Mutating an antibody Fv against a Rib/alpha-like domain-containing protein

The target is the Rib/alpha-like domain-containing protein from Lactobacillus jensenii.

Target sequence: MTQRVETDSHGQLPENADSGIKNLGDLPEGTHAVWGQGAQTIVDGMKPGETKDVPATIEFPDGSTKDVTIPVYKTSTRDQGTLNLPTDKVPVDDTKHITDEDKGKVIDNVKKSNPDKDITDAHVDDDGTFHGKVDGQDVVVPGTETVVEKQKESLNPPTDKVPVDDTKHITDEDK

Starting antibody Fv, VH and VL: VH: QVQLQQSGAELVKPGASVKLSCKASGYDFTDYIMNWVRQRPEQGLEWIGWIYLKYDLTQYNEKFKGKATLTTDTSSSTAYMQLSRLTSEDSAVYFCARVQNDNTFGYWGQGTLVTVSA VL: DIVMTQSPATLSVTPGDRVSLSCRASQSIRHLLHWYQQKSHESPRLLIKYASRLASGIPSRFSGSGSGSDFTLSINSVEPEDVGVYYCQNMKTDPTTFGAGTKLELK

This is the structural model for those sequences.
């Protein structure tokens, strides 16, 4: 009756439980499934790579229901690949002593190039090296890929050379 | 038939703690989430949290973190809620409610009145 | 948290009236909305599940409609036994949240 469901790269369940119904197309038209109370909390408590049975209810078009459990696999970083390198480098005065404001811009650029990834514990070293976690795994982007010296900026064709003005952008710890 | 039988009314002083019980029968206690809901006088329903024994999980409404602690005793099929550092704001009827097979709160206990008075 | 807003707070009716109770969610909850009835000195009772489906044993004069963020509970001919408070519940998210309730009373 049921089949395994995988979370997305952020550990989120699909909006409904339809993908956990084996041969859904053979069931009466209008059959669907909903996740039970606490489904996402069960998944949030799983380690990446684990599979656990998660409550769901199948609803048939005549109004009848059937309780099921659907095995849910929590996607791990091994399944989701690595970070994309930022497409934009932050222009800085000194690539070995970047400001806190510029560190914030590095974090923004890394996140911009990885919109489908939940990056936690993000921080940047004085040389521009980015550190963070994706699904509990450490990830790193070297400073050579995050910052560029301003005179080198004029030699590169990016159009996003922006003065450092945002004093409120800082890294946050993951919850 | 599913039944939830709650403990009797409590009269307690400010600053004390109280432990409320909800004894379940008619189903496999470990297979379903038990919810707790507060209803203060002439006010609506407030969800407090739930406990799911199968995976040893709890979830709390942020406003009740540090106030409520949910536990169970599997051998007696009883859910417990401890309320700590009570104030007059905690005077209310407290319900347990089990999620039903269609993801609804289909079974409710009769409620326990807690009165916090000096 | 999703805020559930019910209106009106109190509705005074005469038996036989057709009434509608409003529930609005602060963001879309699709159809994952339940309604409960609570009579005086009783525990809440499930009335409507998934916005529009009548719970077992509930009279057909009750109906529900809506999806997304706007929901309505209707009673097509109020009976004296319908006096009580009606709550909507968001069941899409953790935490689950309730509206403040609509009190239905006789004139």
């Amino acid at each position: 009756m049921t089949q395994r469901v995988e979370t997305d790269s952020h550990g989120q369940l699909p909006e409904n439980a339809d993908s956990g119904i084996k041969n859904l197309g053979d069931l009466p038209e209008g059959t669907h499934a909903v996740w039970g109370q606490g489904a996402q909390t069960i998944v949030d408590g799983m380690k990446p790579g684990e599979t656990k049975d998660v409550p769901a209810t199948i609803e048939f078009p005549d109004g009848s229901t059937k309780d099921v459990t659907i095995p849910v696999y929590k996607t791990s970083t091994r399944d989701q690949g690595t970070l994309n390198l930022p497409t934009d480098k932050v222009p800085v005065d000194d690539t070995k002593h970047i400001t806190d404001e510029d560190k914030g811009k590095v974090i923004d650029n890394v996140k911009k190039s990885n919109p489908d990834k939940d990056i936690t514990d993000a921080h940047v070293d004085d040389d521009g090296t980015f550190h963070g976690k994706v699904d509990g795994q450490d990830v790193v982007v070297p400073g050579t890929e995050t910052v560029v010296e301003k005179q080198k900026e004029s030699l590169n064709p990016p159009t996003d050379k922006v003065p450092v003005d945002d004093t409120k952008h800082i890294t946050d710890e993951d919850k | 038939q599913v039944q939830l039988q709650q403990s009797g009314a409590e009269l307690v002083k400010p600053g004390a703690s109280v432990k409320l019980s909800c004894k379940a029968s008619g189903y496999d206690f470990t297979d379903y989430i038990m919810n707790w809901v507060r209803q203060r006088p002439e006010q609506g329903l407030e969800w407090i949290g739930w406990i799911y024994l199968k995976y040893d999980l709890t979830q709390y409404n942020e406003k009740f973190k540090g106030k409520a602690t949910l536990t169970t005793d599997t051998s007696s099929s009883t859910a417990y809620m401890q309320l700590s550092r009570l104030t007059s704001e905690d005077s209310a009827v407290y319900f347990c409610a089990r999620v039903q097979n269609d993801n609804t709160f289909g079974y409710w206990g009769q409620g326990t009145l807690v009165t916090v008075s000096a | 948290d999703i805020v559930m807003t019910q209106s009106p707070a109190t509705l005074s009716v005469t038996p036989g009236d057709r009434v509608s109770l409003s529930c609005r969610a602060s963001q879309s909850i699709r159809h994952l909305l339940h309604w409960y009835q609570q009579k005086s000195h009783e525990s809440p009772r499930l009335l409507i599940k998934y916005a529009s489906r009548l719970a077992s044993g509930i009279p057909s004069r009750f109906s529900g409609s809506g999806s997304g963020s706007d929901f309505t509970l209707s009673i097509n001919s109020v009976e004296p036994e319908d006096v009580g408070v009606y709550y909507c519940q968001n069941m899409k998210t953790d935490p689950t949240t309730f509206g403040a309730g609509t009190k239905l009373e006789l004139k």

Every structure and outcome below is computed, not measured: each effect comes from comparing a structure prediction model's view of the interface before and after a change. Residues are numbered sequentially along each chain.

1. VH Val99 sits in CDR-H3 and only grazes target Gln37. The variant is Val99Lys, which puts a long, charged side chain where a small hydrophobic one was. Say whether Val99Lys is predicted to raise binding.
Result: It doesn't; it lowers it by a large margin in the prediction, and the starting design stays the best. The model finds no trustworthy placement for the variant, so its contacts can't be read. A likely reason is that lysine's charge and length are poorly tolerated here.

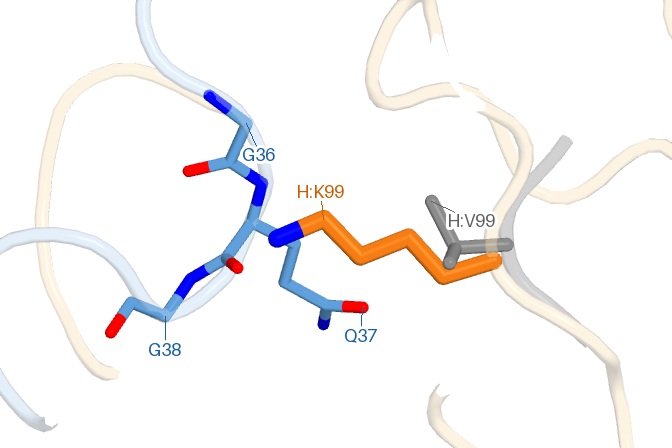
VH Val99Lys laid onto the earlier design's pose, with the old side chain in gray, the new one in orange and target residues Gly36, Gln37 and Gly38 in blue. Each close-up shows one of several predicted models, with close polar atoms joined by dashes; some don't hold up in repeat predictions, and the text doesn't count them.

2. VH Tyr55, in CDR-H2, packs on target Ile42, Lys52 and Asp53, and its side chain hydrogen-bonds to the backbone of Asp53. The mutation is Tyr55Ala, which removes nearly all of that side chain. How does Tyr55Ala look for binding?
Result: Poor; predicted binding deteriorates, and the mutation is dropped. Ala55 keeps no steady contact with the target. The loss probably reflects the missing aromatic ring and hydrogen bond, which alanine cannot replace.

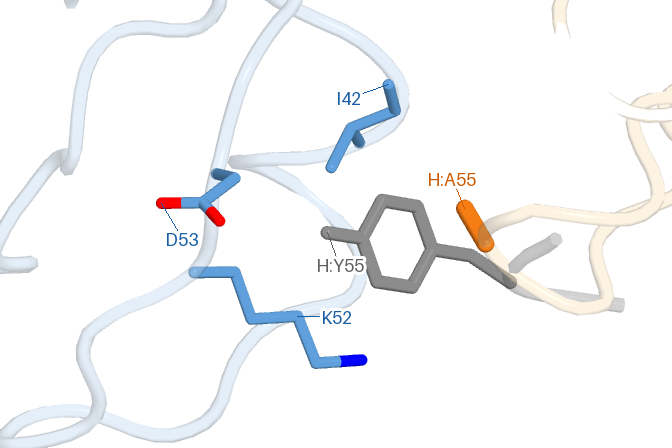
VH Tyr55Ala, with target residues Ile42, Lys52 and Asp53.

3. VH Asn101, in CDR-H3, packs on target Asp67, and its backbone hydrogen-bonds to Thr57. The mutation is Asn101Tyr, a small polar side chain exchanged for a large aromatic one. If Asn101Tyr were made, would binding to the target suffer?
Result: No, binding is predicted to improve, and the variant becomes the best design so far. Tyr101 packs on Pro55, Asp67 and Val68. The backbone bond to Thr57 is no longer seen, and VL Asp94 loses its hydrogen bond to Thr41, while VH Gln59 gains one there. The wider ring surface plausibly outweighs what is lost.

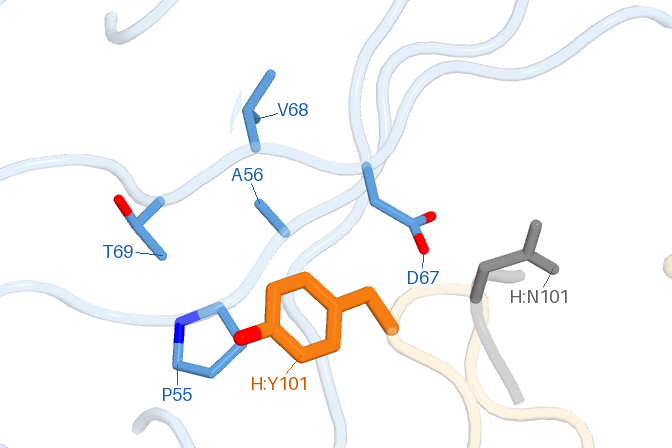
VH Asn101Tyr, with target residues Pro55, Ala56, Asp67, Val68 and Thr69.

4. VH Leu53, in CDR-H2, has no steady contact with the target. The mutation is Leu53Ala, which trims a hydrophobic side chain to a methyl group. Is the Leu53Ala variant worth synthesizing if the goal is tighter binding?
Result: Yes, likely worth it: binding is predicted to improve, and Ala53 is carried forward. Yet Ala53 has no steady contact either, so the contacts don't explain the gain.

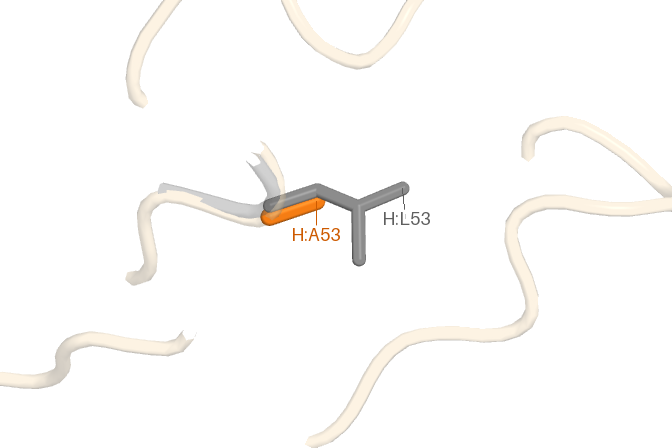
VH Leu53Ala, with no target residue close enough to be drawn.

5. VH Trp50, in CDR-H2, packs on target Gln37, Gly38 and Thr41. The mutation is Trp50Tyr, which keeps an aromatic ring but a smaller one. Determine whether predicted binding rises after Trp50Tyr.
Result: No, it falls, and by a large margin; Trp50 stays. The model gives no reliable placement for the variant, so there are no new contacts to compare. One inference is that tyrosine is too small to fill tryptophan's place.

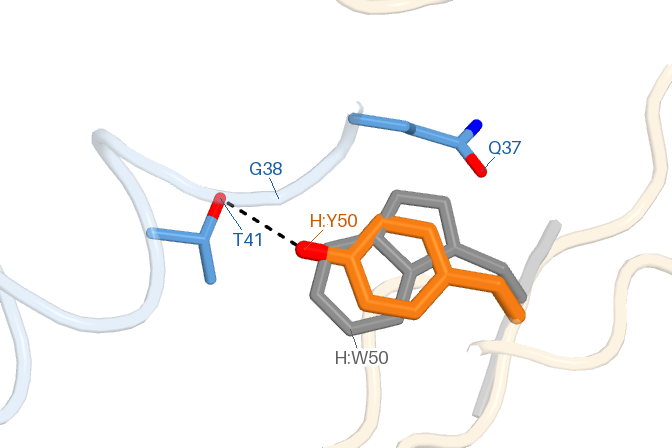
VH Trp50Tyr, with target residues Gln37, Gly38 and Thr41.

6. VL Arg53, in CDR-L2, forms a salt bridge with target Glu59. The mutation is Arg53Lys, one positive charge for another. Any predicted binding penalty from Arg53Lys?
Result: None, and no bonus either; the best design so far keeps Arg53. Lys53 still pairs with Glu59 and also packs on it. Keeping the positive charge probably explains why so little changes.

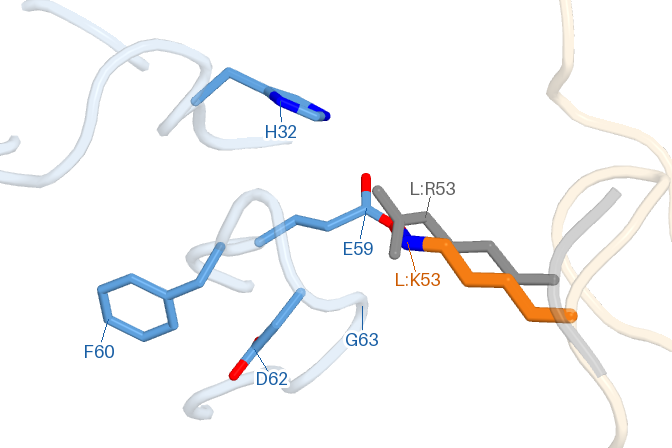
VL Arg53Lys, with target residues His32, Glu59, Phe60, Asp62 and Gly63.

7. VL Tyr50, also in CDR-L2, makes only slight contact with target Val34 and Glu59. The mutation is Tyr50Phe, which removes a hydroxyl and keeps the ring. Say whether Tyr50Phe is predicted to raise binding.
Result: It does, and Phe50 joins the best design so far. Phe50 packs on Glu59; nearby, VL His31 gains a hydrogen bond to Glu59 and VL Leu32 packs on Val34. Perhaps the less polar ring settles better here, though the neighbors' new contacts may matter as much.

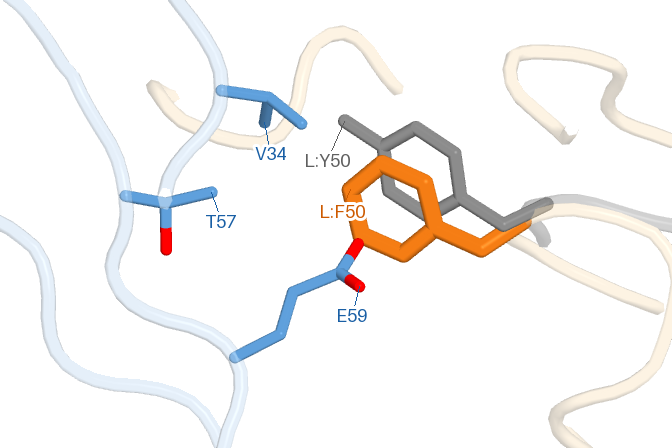
VL Tyr50Phe, with target residues Val34, Thr57 and Glu59.

8. Three VH residues change together. Asn35, in CDR-H1, hydrogen-bonds to target Gln37; in CDR-H2, Leu57 packs on Thr41 and Ile42, and Gln59 hydrogen-bonds to Thr41. The variant is Asn35Leu/Leu57Pro/Gln59Lys. How does it look for binding?
Result: Poor; predicted binding deteriorates, and none of the three is kept. Both hydrogen bonds disappear and all three new side chains make only slight contact. New backbone hydrogen bonds from VH Tyr101 and Asp102 to Thr57 don't compensate. Lost polar and hydrophobic contacts are the likely cause, but the trial cannot say which mutation does the harm.

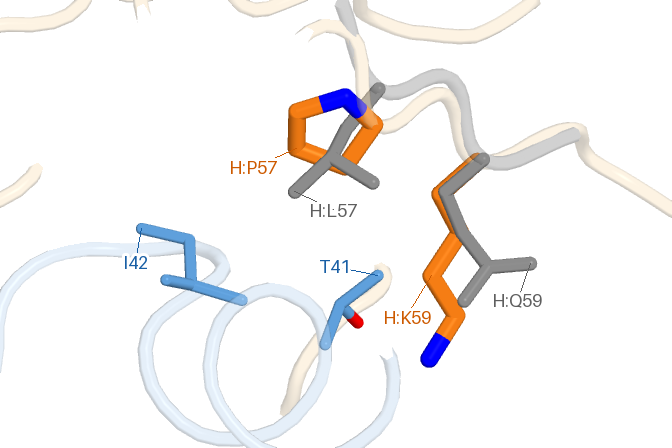
VH Leu57Pro and Gln59Lys, with target residues Thr41 and Ile42.

9. VH Ile33, in CDR-H1, packs on target Gln37. The mutation is Ile33Thr, a smaller side chain with a hydroxyl. If Ile33Thr were made, would binding to the target suffer?
Result: Yes, binding is predicted to suffer, and Ile33 stays. Thr33 still packs on Gln37 and even gains a hydrogen bond to it, but VL Arg30, His31 and Leu32 lose contacts with Glu15, Glu59 and Val34. The smaller hydrophobic surface may be part of the cost; why the VL contacts go is unclear.

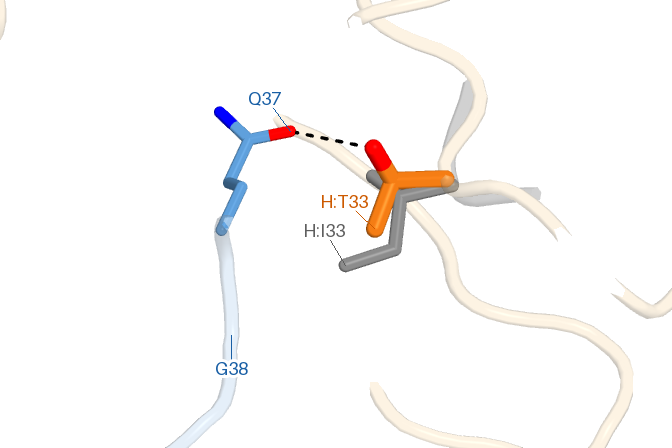
VH Ile33Thr, with target residues Gln37 and Gly38.

10. VH Tyr107, in CDR-H3, has no steady contact with the target. The mutation is Tyr107Phe, which removes only a hydroxyl. Is the Tyr107Phe variant worth synthesizing for tighter binding?
Result: Probably not; predicted binding looks unchanged, and Tyr107 stays. Phe107 makes no steady contact either, which fits a position that takes little direct part in the interface.

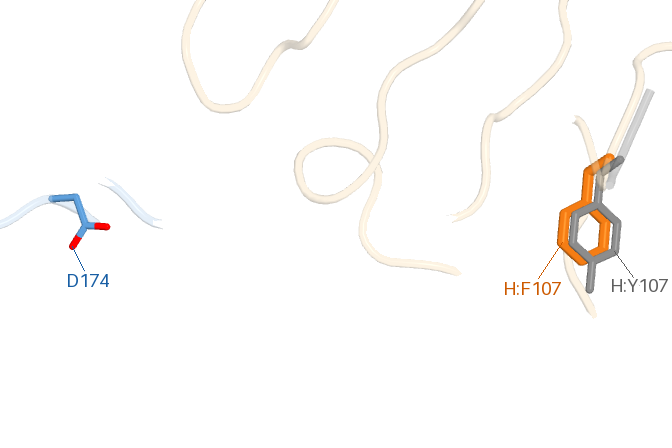
VH Tyr107Phe, with target residue Asp174.

11. VL Asp94, in CDR-L3, lies near target Gln37, Gly38 and Thr41 with only faint contact. The mutation is Asp94Asn, which removes a negative charge at nearly the same size. Determine whether predicted binding rises after Asp94Asn.
Result: No, it stays flat, and Asp94 is kept. Asn94 has no steady contact. With so little contact to lose, the charge seems to matter little here.

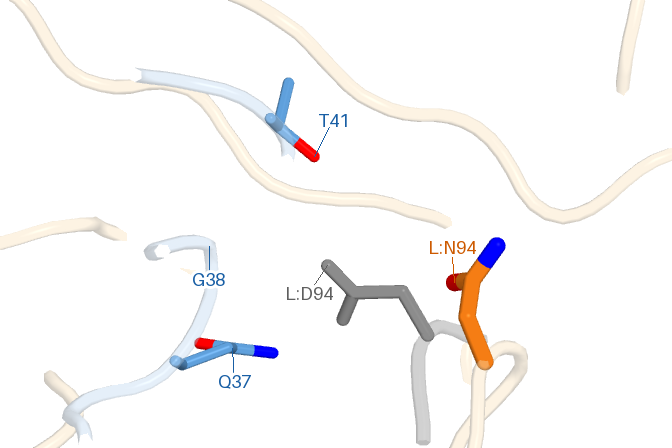
VL Asp94Asn, with target residues Gln37, Gly38 and Thr41.

12. VH Tyr101, the CDR-H3 residue brought in earlier, now packs on target Pro55, Asp67, Val68 and Thr69. The mutation is Tyr101Val, a small aliphatic side chain for a large aromatic one. Any predicted binding penalty from Tyr101Val?
Result: Yes, a large one, and Tyr101 stays. Val101 packs only on Asp67, with a backbone hydrogen bond to Thr57; VL Asp94 regains its bond to Thr41. The likely reason is the lost ring, since valine is too small to cover the same surface.

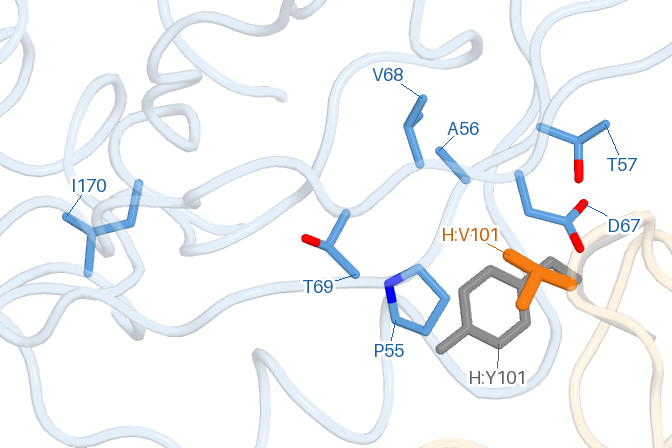
VH Tyr101Val, with target residues Pro55, Ala56, Thr57, Asp67, Val68, Thr69 and Ile170.

13. Three mutations come together: VH Tyr52Phe in CDR-H2, VH Asn103Gly in CDR-H3 and VL Arg53Leu in CDR-L2. Tyr52 packs on target Ile42. The Asn103 side chain hydrogen-bonds to the backbone of Trp35 and Gln37, and the residue packs on Gly36. Arg53 now packs on Gly63 and hydrogen-bonds to its backbone. Say whether the variant is predicted to raise binding.
Result: It does, and all three mutations are carried forward. Phe52 still packs on Ile42 and Leu53 on Gly63, while Gly103 has no steady contact. VH Tyr101 and Asp102 gain backbone hydrogen bonds to Thr57, and VL His31 packs on Glu59. These gains may offset the lost side-chain bonds, but credit cannot be divided among the three.

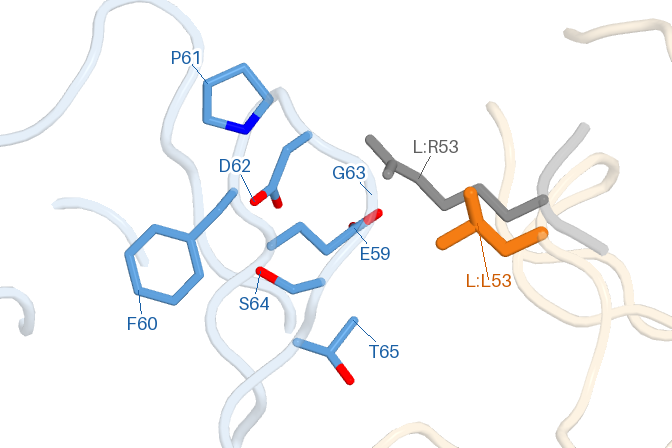
VL Arg53Leu, with target residues Glu59, Phe60, Pro61, Asp62, Gly63, Ser64 and Thr65.

14. VH Tyr101 packs on target Pro55, Asp67, Val68 and Thr69, and its backbone hydrogen-bonds to Thr57. The mutation is Tyr101Phe, which keeps the ring and drops the hydroxyl. How does Tyr101Phe look for binding?
Result: Unremarkable, with predicted binding unchanged; Tyr101 stays. Phe101 keeps every one of those contacts, which suggests that the ring matters here and the hydroxyl does not.

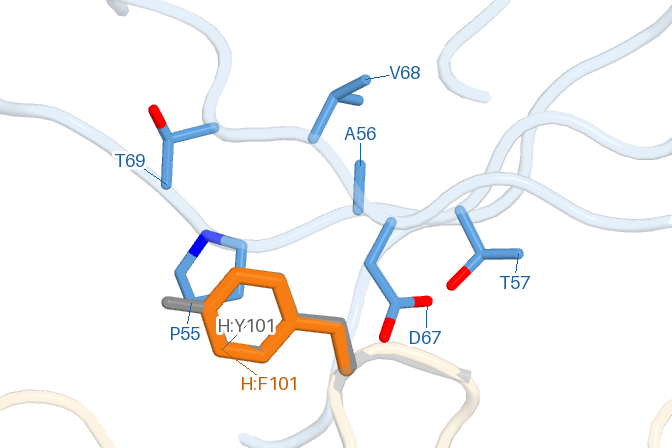
VH Tyr101Phe, with target residues Pro55, Ala56, Thr57, Asp67, Val68 and Thr69.

The overall best design is therefore the one from the thirteenth variant. It carries Tyr52Phe, Leu53Ala, Asn101Tyr and Asn103Gly in VH, and Tyr50Phe and Arg53Leu in VL. It is predicted to bind far better than the start.

Final design, VH and VL: VH: QVQLQQSGAELVKPGASVKLSCKASGYDFTDYIMNWVRQRPEQGLEWIGWIFAKYDLTQYNEKFKGKATLTTDTSSSTAYMQLSRLTSEDSAVYFCARVQYDGTFGYWGQGTLVTVSA VL: DIVMTQSPATLSVTPGDRVSLSCRASQSIRHLLHWYQQKSHESPRLLIKFASLLASGIPSRFSGSGSGSDFTLSINSVEPEDVGVYYCQNMKTDPTTFGAGTKLELK

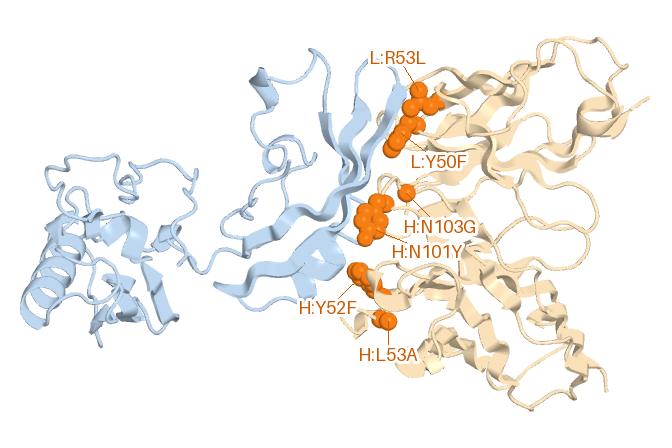
The whole final complex, with the target in pale blue, the binder in pale orange and the side chains that differ from the start as orange spheres.

What does this target want from a binder? The predictions favor a large aromatic side chain at VH 101, against target Pro55, Asp67, Val68 and Thr69: tyrosine and phenylalanine do equally well, asparagine is worse and valine much worse. They favor tryptophan at VH 50, near Gln37, Gly38 and Thr41, where even tyrosine is a large step down. Tyrosine at VH 55 is worth keeping over alanine for its reach to Ile42, Lys52 and Asp53. Around Gln37, isoleucine is preferred to threonine at VH 33, and lysine is best avoided at VH 99.

On the VL side, phenylalanine is favored over tyrosine at position 50, near Val34 and Glu59. Position 53 is more forgiving: arginine and lysine are level, and leucine is accepted within a winning combination, so a positive charge there does not look essential. Asn103 and Tyr52 in VH can likewise be replaced in that combination, though their separate effects are unknown. Changing VH 35, 57 and 59 together is best avoided, without knowing which matters most. Finally, contact is not the whole story: VH Leu53Ala is predicted to help without touching the target, whereas VH Tyr107Phe and VL Asp94Asn are predicted to change little.